The target is a DUF4326 domain-containing protein.

Target sequence: MCEVVNKKHEPYDVYIGRGSKWGNPFVIGRDGTREEVIAKYRVWLWQEIKAERITWHDLTSLEGKRLGCFCKPLPCHGDVIKSAMCWAFSL

Starting minibinder sequence: SLEELERLARRVREAAKELRKEAAKDKEFGRIFDEYVRDVEALINNPKATSRNARDVVAKAANRISSQRHAKILEKLYKAVIRYFKYLEALRRQ

All structures and binding effects described here are computed predictions, and none has been measured.

The first variant, I82L, alters helix 4 of the binder, where Ile82 only grazes the target's Phe89 and Leu91. Relative to the starting design, predicted binding is essentially unchanged. Leu82 rests against target Ser90, apparently too peripheral a contact to matter, and Ile82 stays.

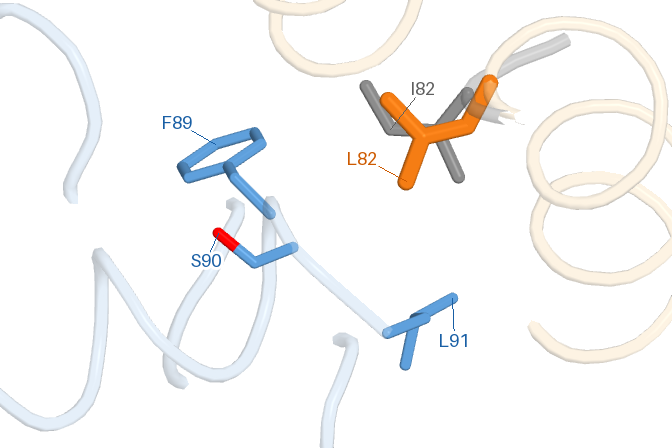
I82L beside target Phe89, Ser90 and Leu91, with the old side chain in gray, the new one in orange and target residues in blue. Dashes in these pictures mark polar contacts in a single prediction; the text counts only contacts that most of the models share.

A62H changes Ala62 in binder helix 3, whose backbone hydrogen-bonds to target His57. Due to this swap, the modelled interaction is severely undermined. The binder can no longer be placed reliably on the target, so there are no new contacts to interpret. The histidine ring may be too bulky for the space, and the swap is dropped.

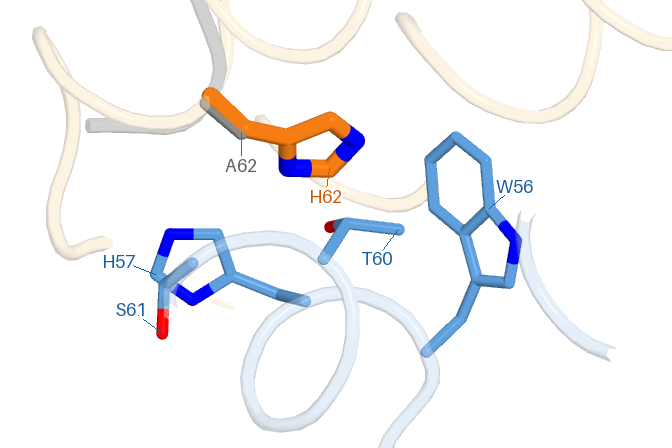
A62H with target Trp56, His57, Thr60 and Ser61.

R52I replaces a helix 3 arginine that brushes target Met1. Should this swap be made, recognition of the target is expected to continue largely unaltered. Ile52 finds no lasting partner, which suggests that the position lies outside the working interface. Arg52 is retained.

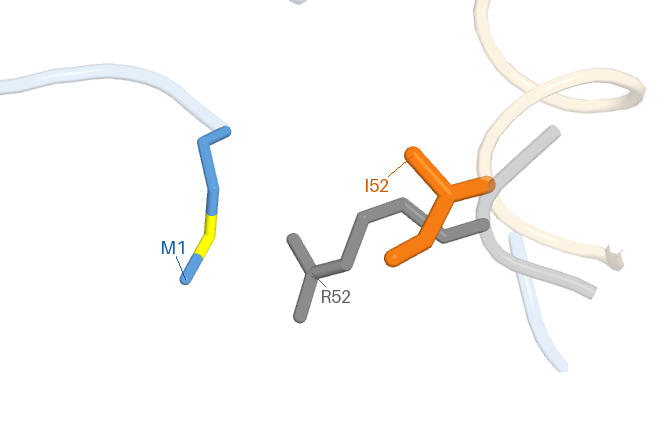
R52I near target Met1.

In helix 3, binder Asn63 lies against target Ser61 and hydrogen-bonds to target Lys65. The N63D variant is predicted to leave the binder far less able to bind, and it yields no dependable bound arrangement. Aspartate has nearly the same shape, but it lacks the amide's hydrogen-bond donor and brings a negative charge near target Glu63, either of which could be responsible. Asn63 stays.

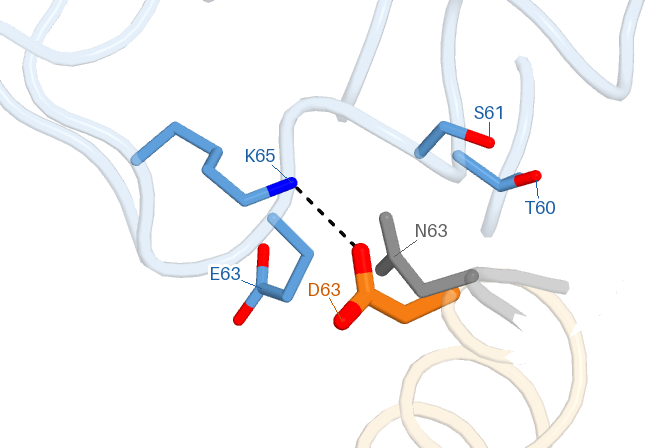
N63D with target Thr60, Ser61, Glu63 and Lys65.

A62V returns to binder Ala62 and its backbone hydrogen bond to target His57. Owing to this swap, the modelled complex strengthens greatly. Val62 keeps that bond and also nestles against target Trp56, His57 and Thr60. Its small, branched side chain probably fills a hollow that alanine leaves empty and histidine overfills. This variant becomes the best design so far.

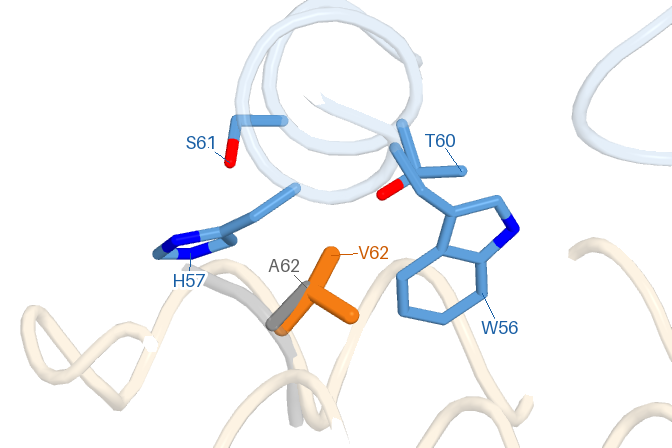
A62V with target Trp56, His57, Thr60 and Ser61.

D56L replaces binder Asp56 in helix 3, which sits close to another negative side chain, target Glu63. The short version for D56L: better predicted binding. Leu56 only skims target Glu63 and Gly64, so the gain probably comes from relieving charge repulsion.

Elsewhere, binder Arg55 meets target Leu91, while target Ser61 gains contact with binder Val62 and a hydrogen bond from its backbone to binder Asn63. In helix 4, Glu75 and Lys79 lose their packing against target Leu91, as does Lys86 against target Ser90. The swap is carried forward, making A62V+D56L the best design so far.

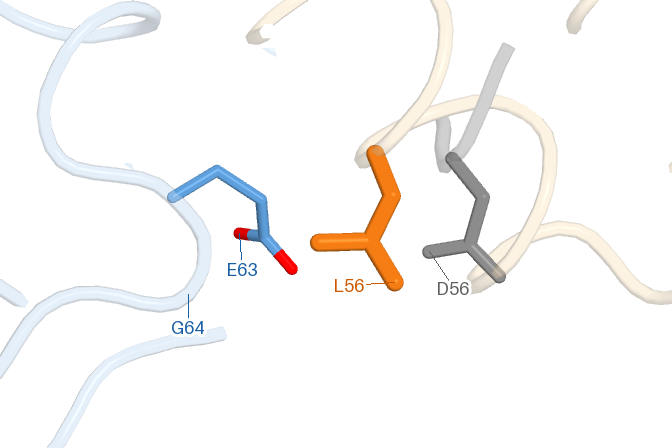
D56L beside target Glu63 and Gly64.

L74V shortens a helix 4 leucine that leans on target Trp56. Relative to the best design so far, computed binding remains about the same. Val74 still reaches the tryptophan, so either hydrophobic side chain seems adequate here. Leu74 is kept.

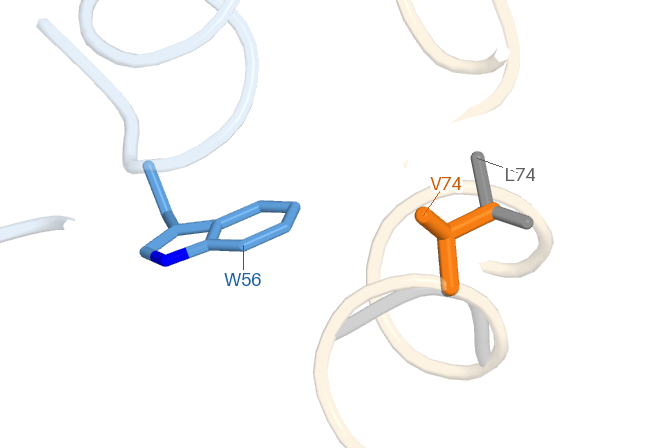
L74V next to target Trp56.

Y78W changes Tyr78 in binder helix 4, which touches target Trp56 and Phe89 and hydrogen-bonds to the Phe89 backbone. Due to this swap, the predicted interaction is reinforced. Trp78 has the same partners and also makes the hydrogen bond, so its broader ring may simply cover this aromatic patch more fully. Binder Leu56 also settles against target Glu63, while binder Val62 loses touch with target Thr60. The best design so far is now A62V+D56L+Y78W.

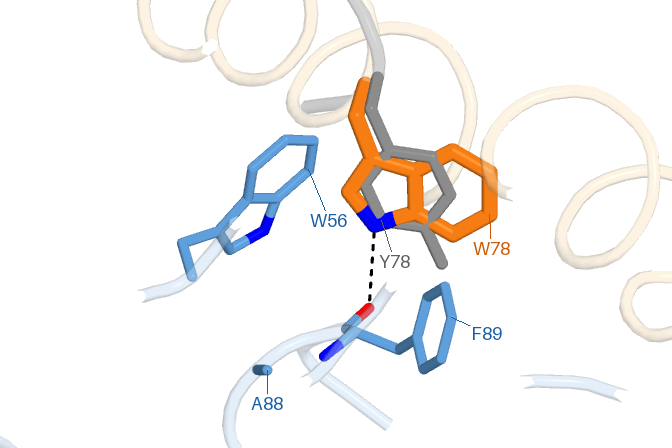
Y78W with target Trp56, Ala88 and Phe89.

N63K replaces binder Asn63, which at this stage rests on target Ser61 and hydrogen-bonds to both the Ser61 backbone and target Lys65. Should this swap be made, recognition of the target is expected to deteriorate sharply. Lys63 turns instead to target Glu63, touching it and bonding to its backbone. Other contacts shift, and a salt bridge forms between binder Lys72 and target Glu52. The likely costs are the loss of asparagine's hydrogen bonds and a positive charge near target Lys65. The swap is set aside.

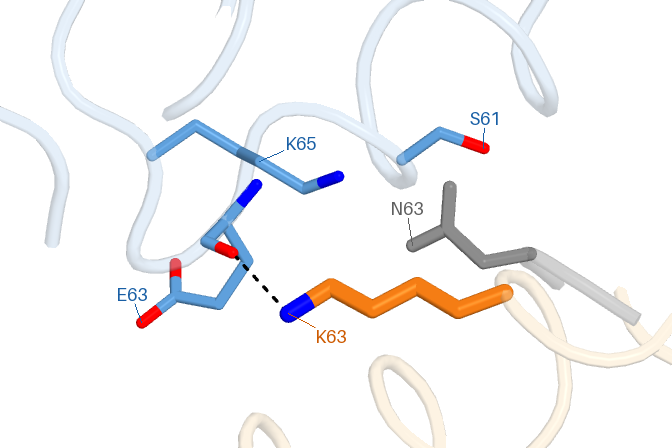
N63K with target Ser61, Glu63 and Lys65.

Binder Gln68, in helix 4, sits against target Thr55. The Q68E variant is predicted to leave the binder about as able to bind as before. Glu68 touches and hydrogen-bonds to target Thr55 and His57, but it also lies near the negatively charged target Asp58. Repulsion may cancel the benefit of the added bonds, and Gln68 stays.

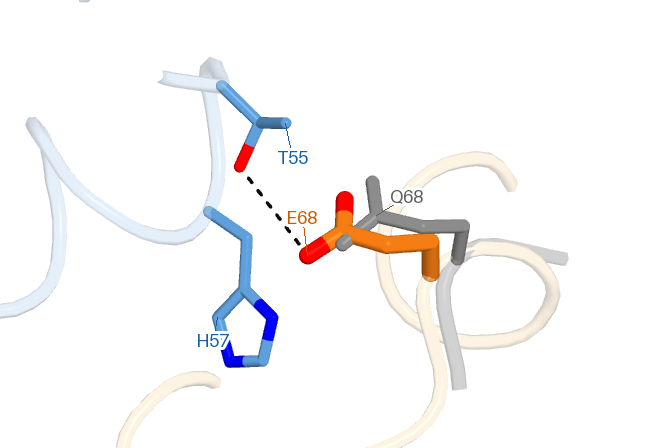
Q68E beside target Thr55 and His57.

K79R replaces a helix 4 lysine that now has no consistent contact with the target. With this swap, the modelled complex holds together much as before. Arg79 just reaches target Ser90, and trading one positive side chain for another at the rim seems to matter little. Lys79 is retained.

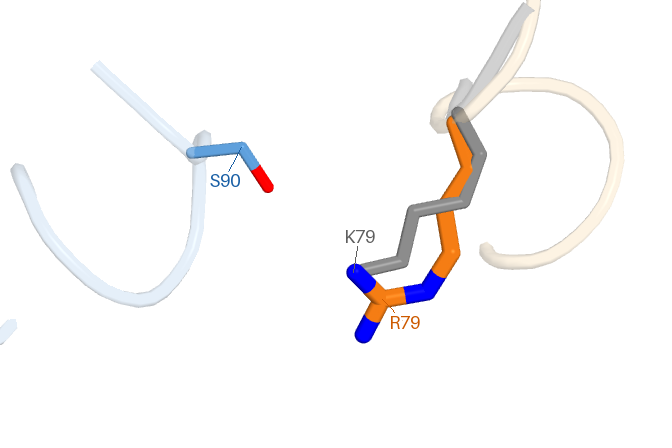
K79R near target Ser90.

V62L lengthens binder Val62, which fits against target Trp56, His57 and Ser61 and bonds to His57 through its backbone. The short version for V62L: much worse predicted binding. Leu62 keeps the bond and touches target Trp56, His57 and Thr60, but its neighbours suffer. Binder Val58 leaves target Trp56, binder Asn63 no longer rests on target Ser61, and binder Ile65 loses its backbone bond to target His57. The longer side chain probably wedges the surfaces apart, in line with the histidine result. Val62 stays.

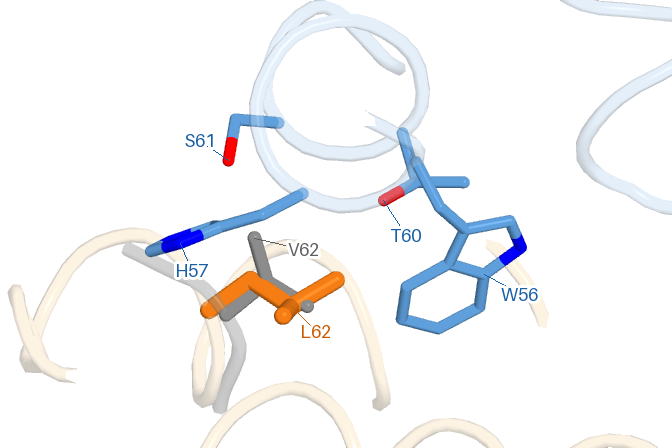
V62L with target Trp56, His57, Thr60 and Ser61.

K86M changes a helix 4 lysine that hydrogen-bonds to the backbone of target Ser90. Compared with the best design so far, predicted binding persists almost unchanged. Met86 gives up the bond and only grazes target Leu91, suggesting that this link to the target's tail contributes little. Lys86 is kept.

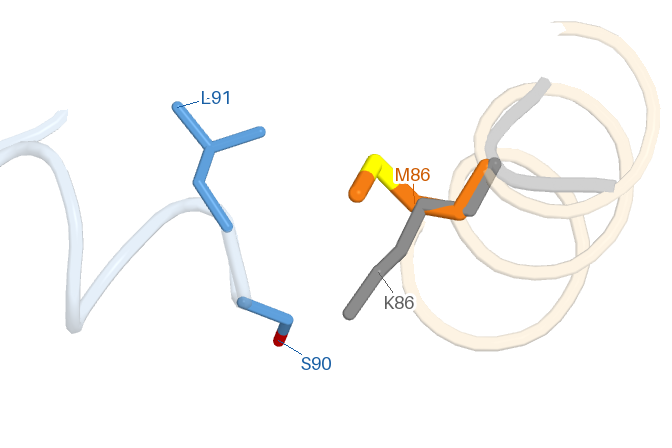
K86M beside target Ser90 and Leu91.

N63H puts a ring in place of binder Asn63, the hydrogen-bond partner of target Lys65 and the target Ser61 backbone. Due to this swap, the computed interaction is undermined. His63 preserves the Ser61 contacts but lies against Lys65 without bonding to it. Among other shifts, binder Arg55 parts from target Leu91 and binder Leu56 from target Glu63. The missing hydrogen bond is a plausible cause, and the swap is not adopted.

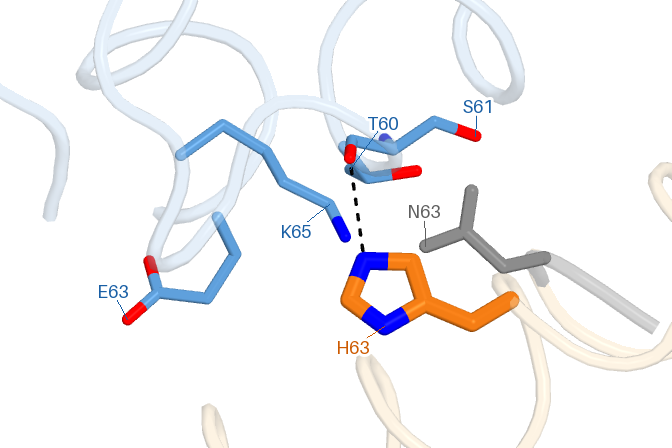
N63H with target Thr60, Ser61, Glu63 and Lys65.

A71Q enlarges Ala71 in binder helix 4, which touches target His57. Should this swap be made, recognition of the target is predicted to deteriorate. Gln71 still meets His57, but binder Val58 loses contact with target Trp56. A larger, polar residue here may nudge the binder out of its close fit, and Ala71 stays.

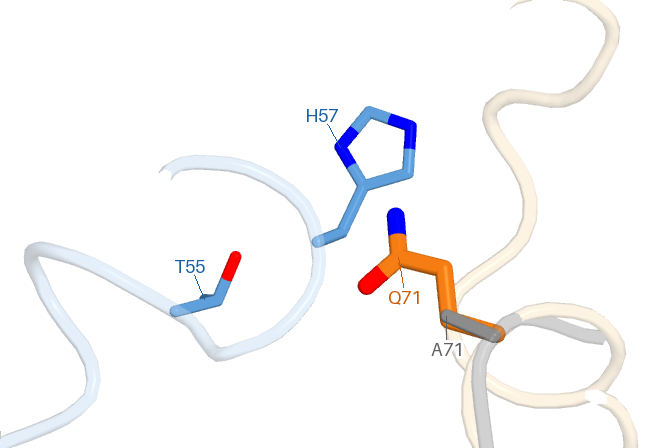
A71Q near target Thr55 and His57.

Q68T revisits binder Gln68, which rests on target Thr55. This variant is expected to leave the binder less able to bind. Thr68 makes no sustained contact with the target, although binder Val62 regains target Thr60. Since glutamate is tolerated here and threonine is not, the position probably needs a side chain long enough to reach Thr55. Gln68 is retained.

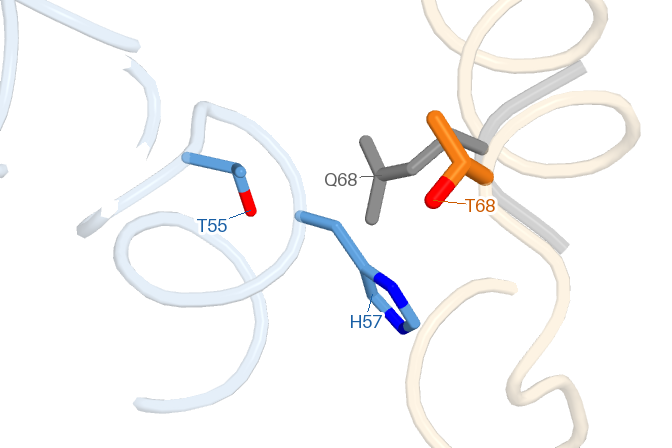
Q68T near target Thr55 and His57.

I65Q alters the binder loop between helices 3 and 4, where Ile65 presses its side chain against target His57 and hydrogen-bonds to it through the backbone. Owing to this swap, the modelled complex weakens. Gln65 keeps only the backbone bond, which suggests that nonpolar contact with the histidine matters in its own right. Ile65 stays.

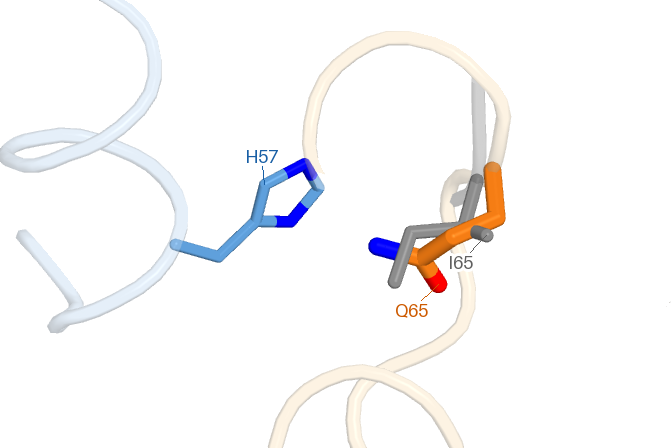
I65Q next to target His57.

N63Q adds a methylene group to binder Asn63, which bonds to target Lys65 and the backbone of target Ser61. The short version for N63Q: worse predicted binding. Gln63 still touches Ser61 and bonds to the backbones of target Ser61 and Glu63, but not to Lys65, and binder Leu56 slips off target Glu63. The longer amide seems unable to reproduce asparagine's geometry, and the swap is dropped.

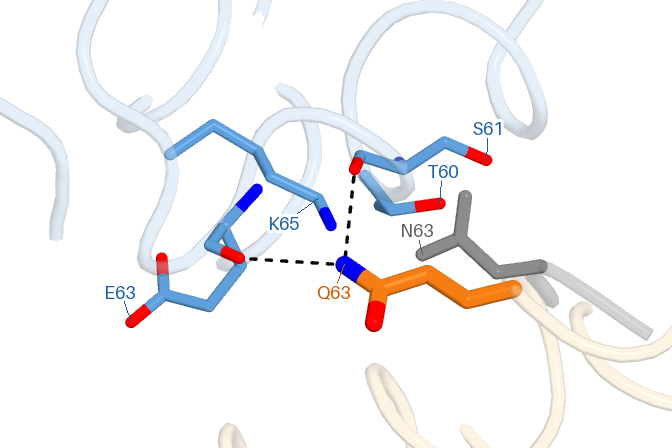
N63Q with target Thr60, Ser61, Glu63 and Lys65.

The best design overall is A62V+D56L+Y78W. It is predicted to bind far better than the starting design, and its interface is modelled with confidence.

Final sequence: SLEELERLARRVREAAKELRKEAAKDKEFGRIFDEYVRDVEALINNPKATSRNARLVVAKAVNRISSQRHAKILEKLWKAVIRYFKYLEALRRQ

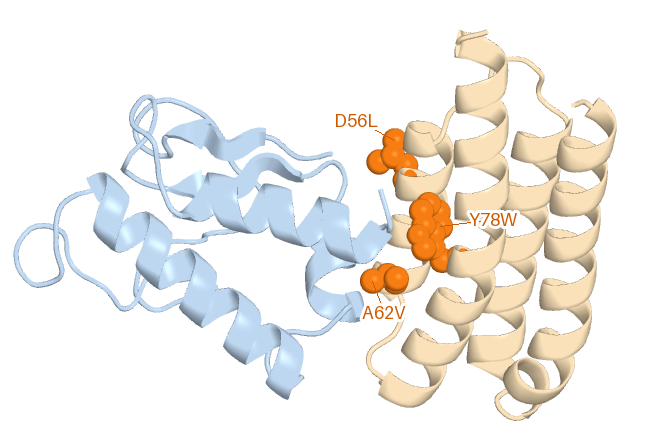
The whole final complex, with the target in pale blue, the binder in pale orange and the side chains of A62V+D56L+Y78W as orange spheres.

The predictions favor a binder that covers the target's Trp56 and Phe89 and fits closely around its His57. On the binder, position 62 is especially sensitive to size: valine suits it, alanine appears too small, and leucine and histidine appear too large. Position 78 does better with tryptophan than with tyrosine, offering a broad ring that can still hydrogen-bond to the target Phe89 backbone. Binder Val58 and either leucine or valine at 74 complete this hydrophobic patch. Around target His57 and Thr55, the models prefer nonpolar isoleucine at binder position 65, small alanine at 71 and a side chain with glutamine's reach at 68.

On the polar side, the predictions favor asparagine at binder position 63, where it links target Lys65 and the target Ser61 backbone. Histidine and glutamine lower predicted binding there, and the charged aspartate and lysine lower it greatly. A negative charge at binder position 56, beside target Glu63, is also best avoided, and leucine serves better. The swaps tried at binder positions 52, 79, 82 and 86, along the edge of the interface, make little predicted difference.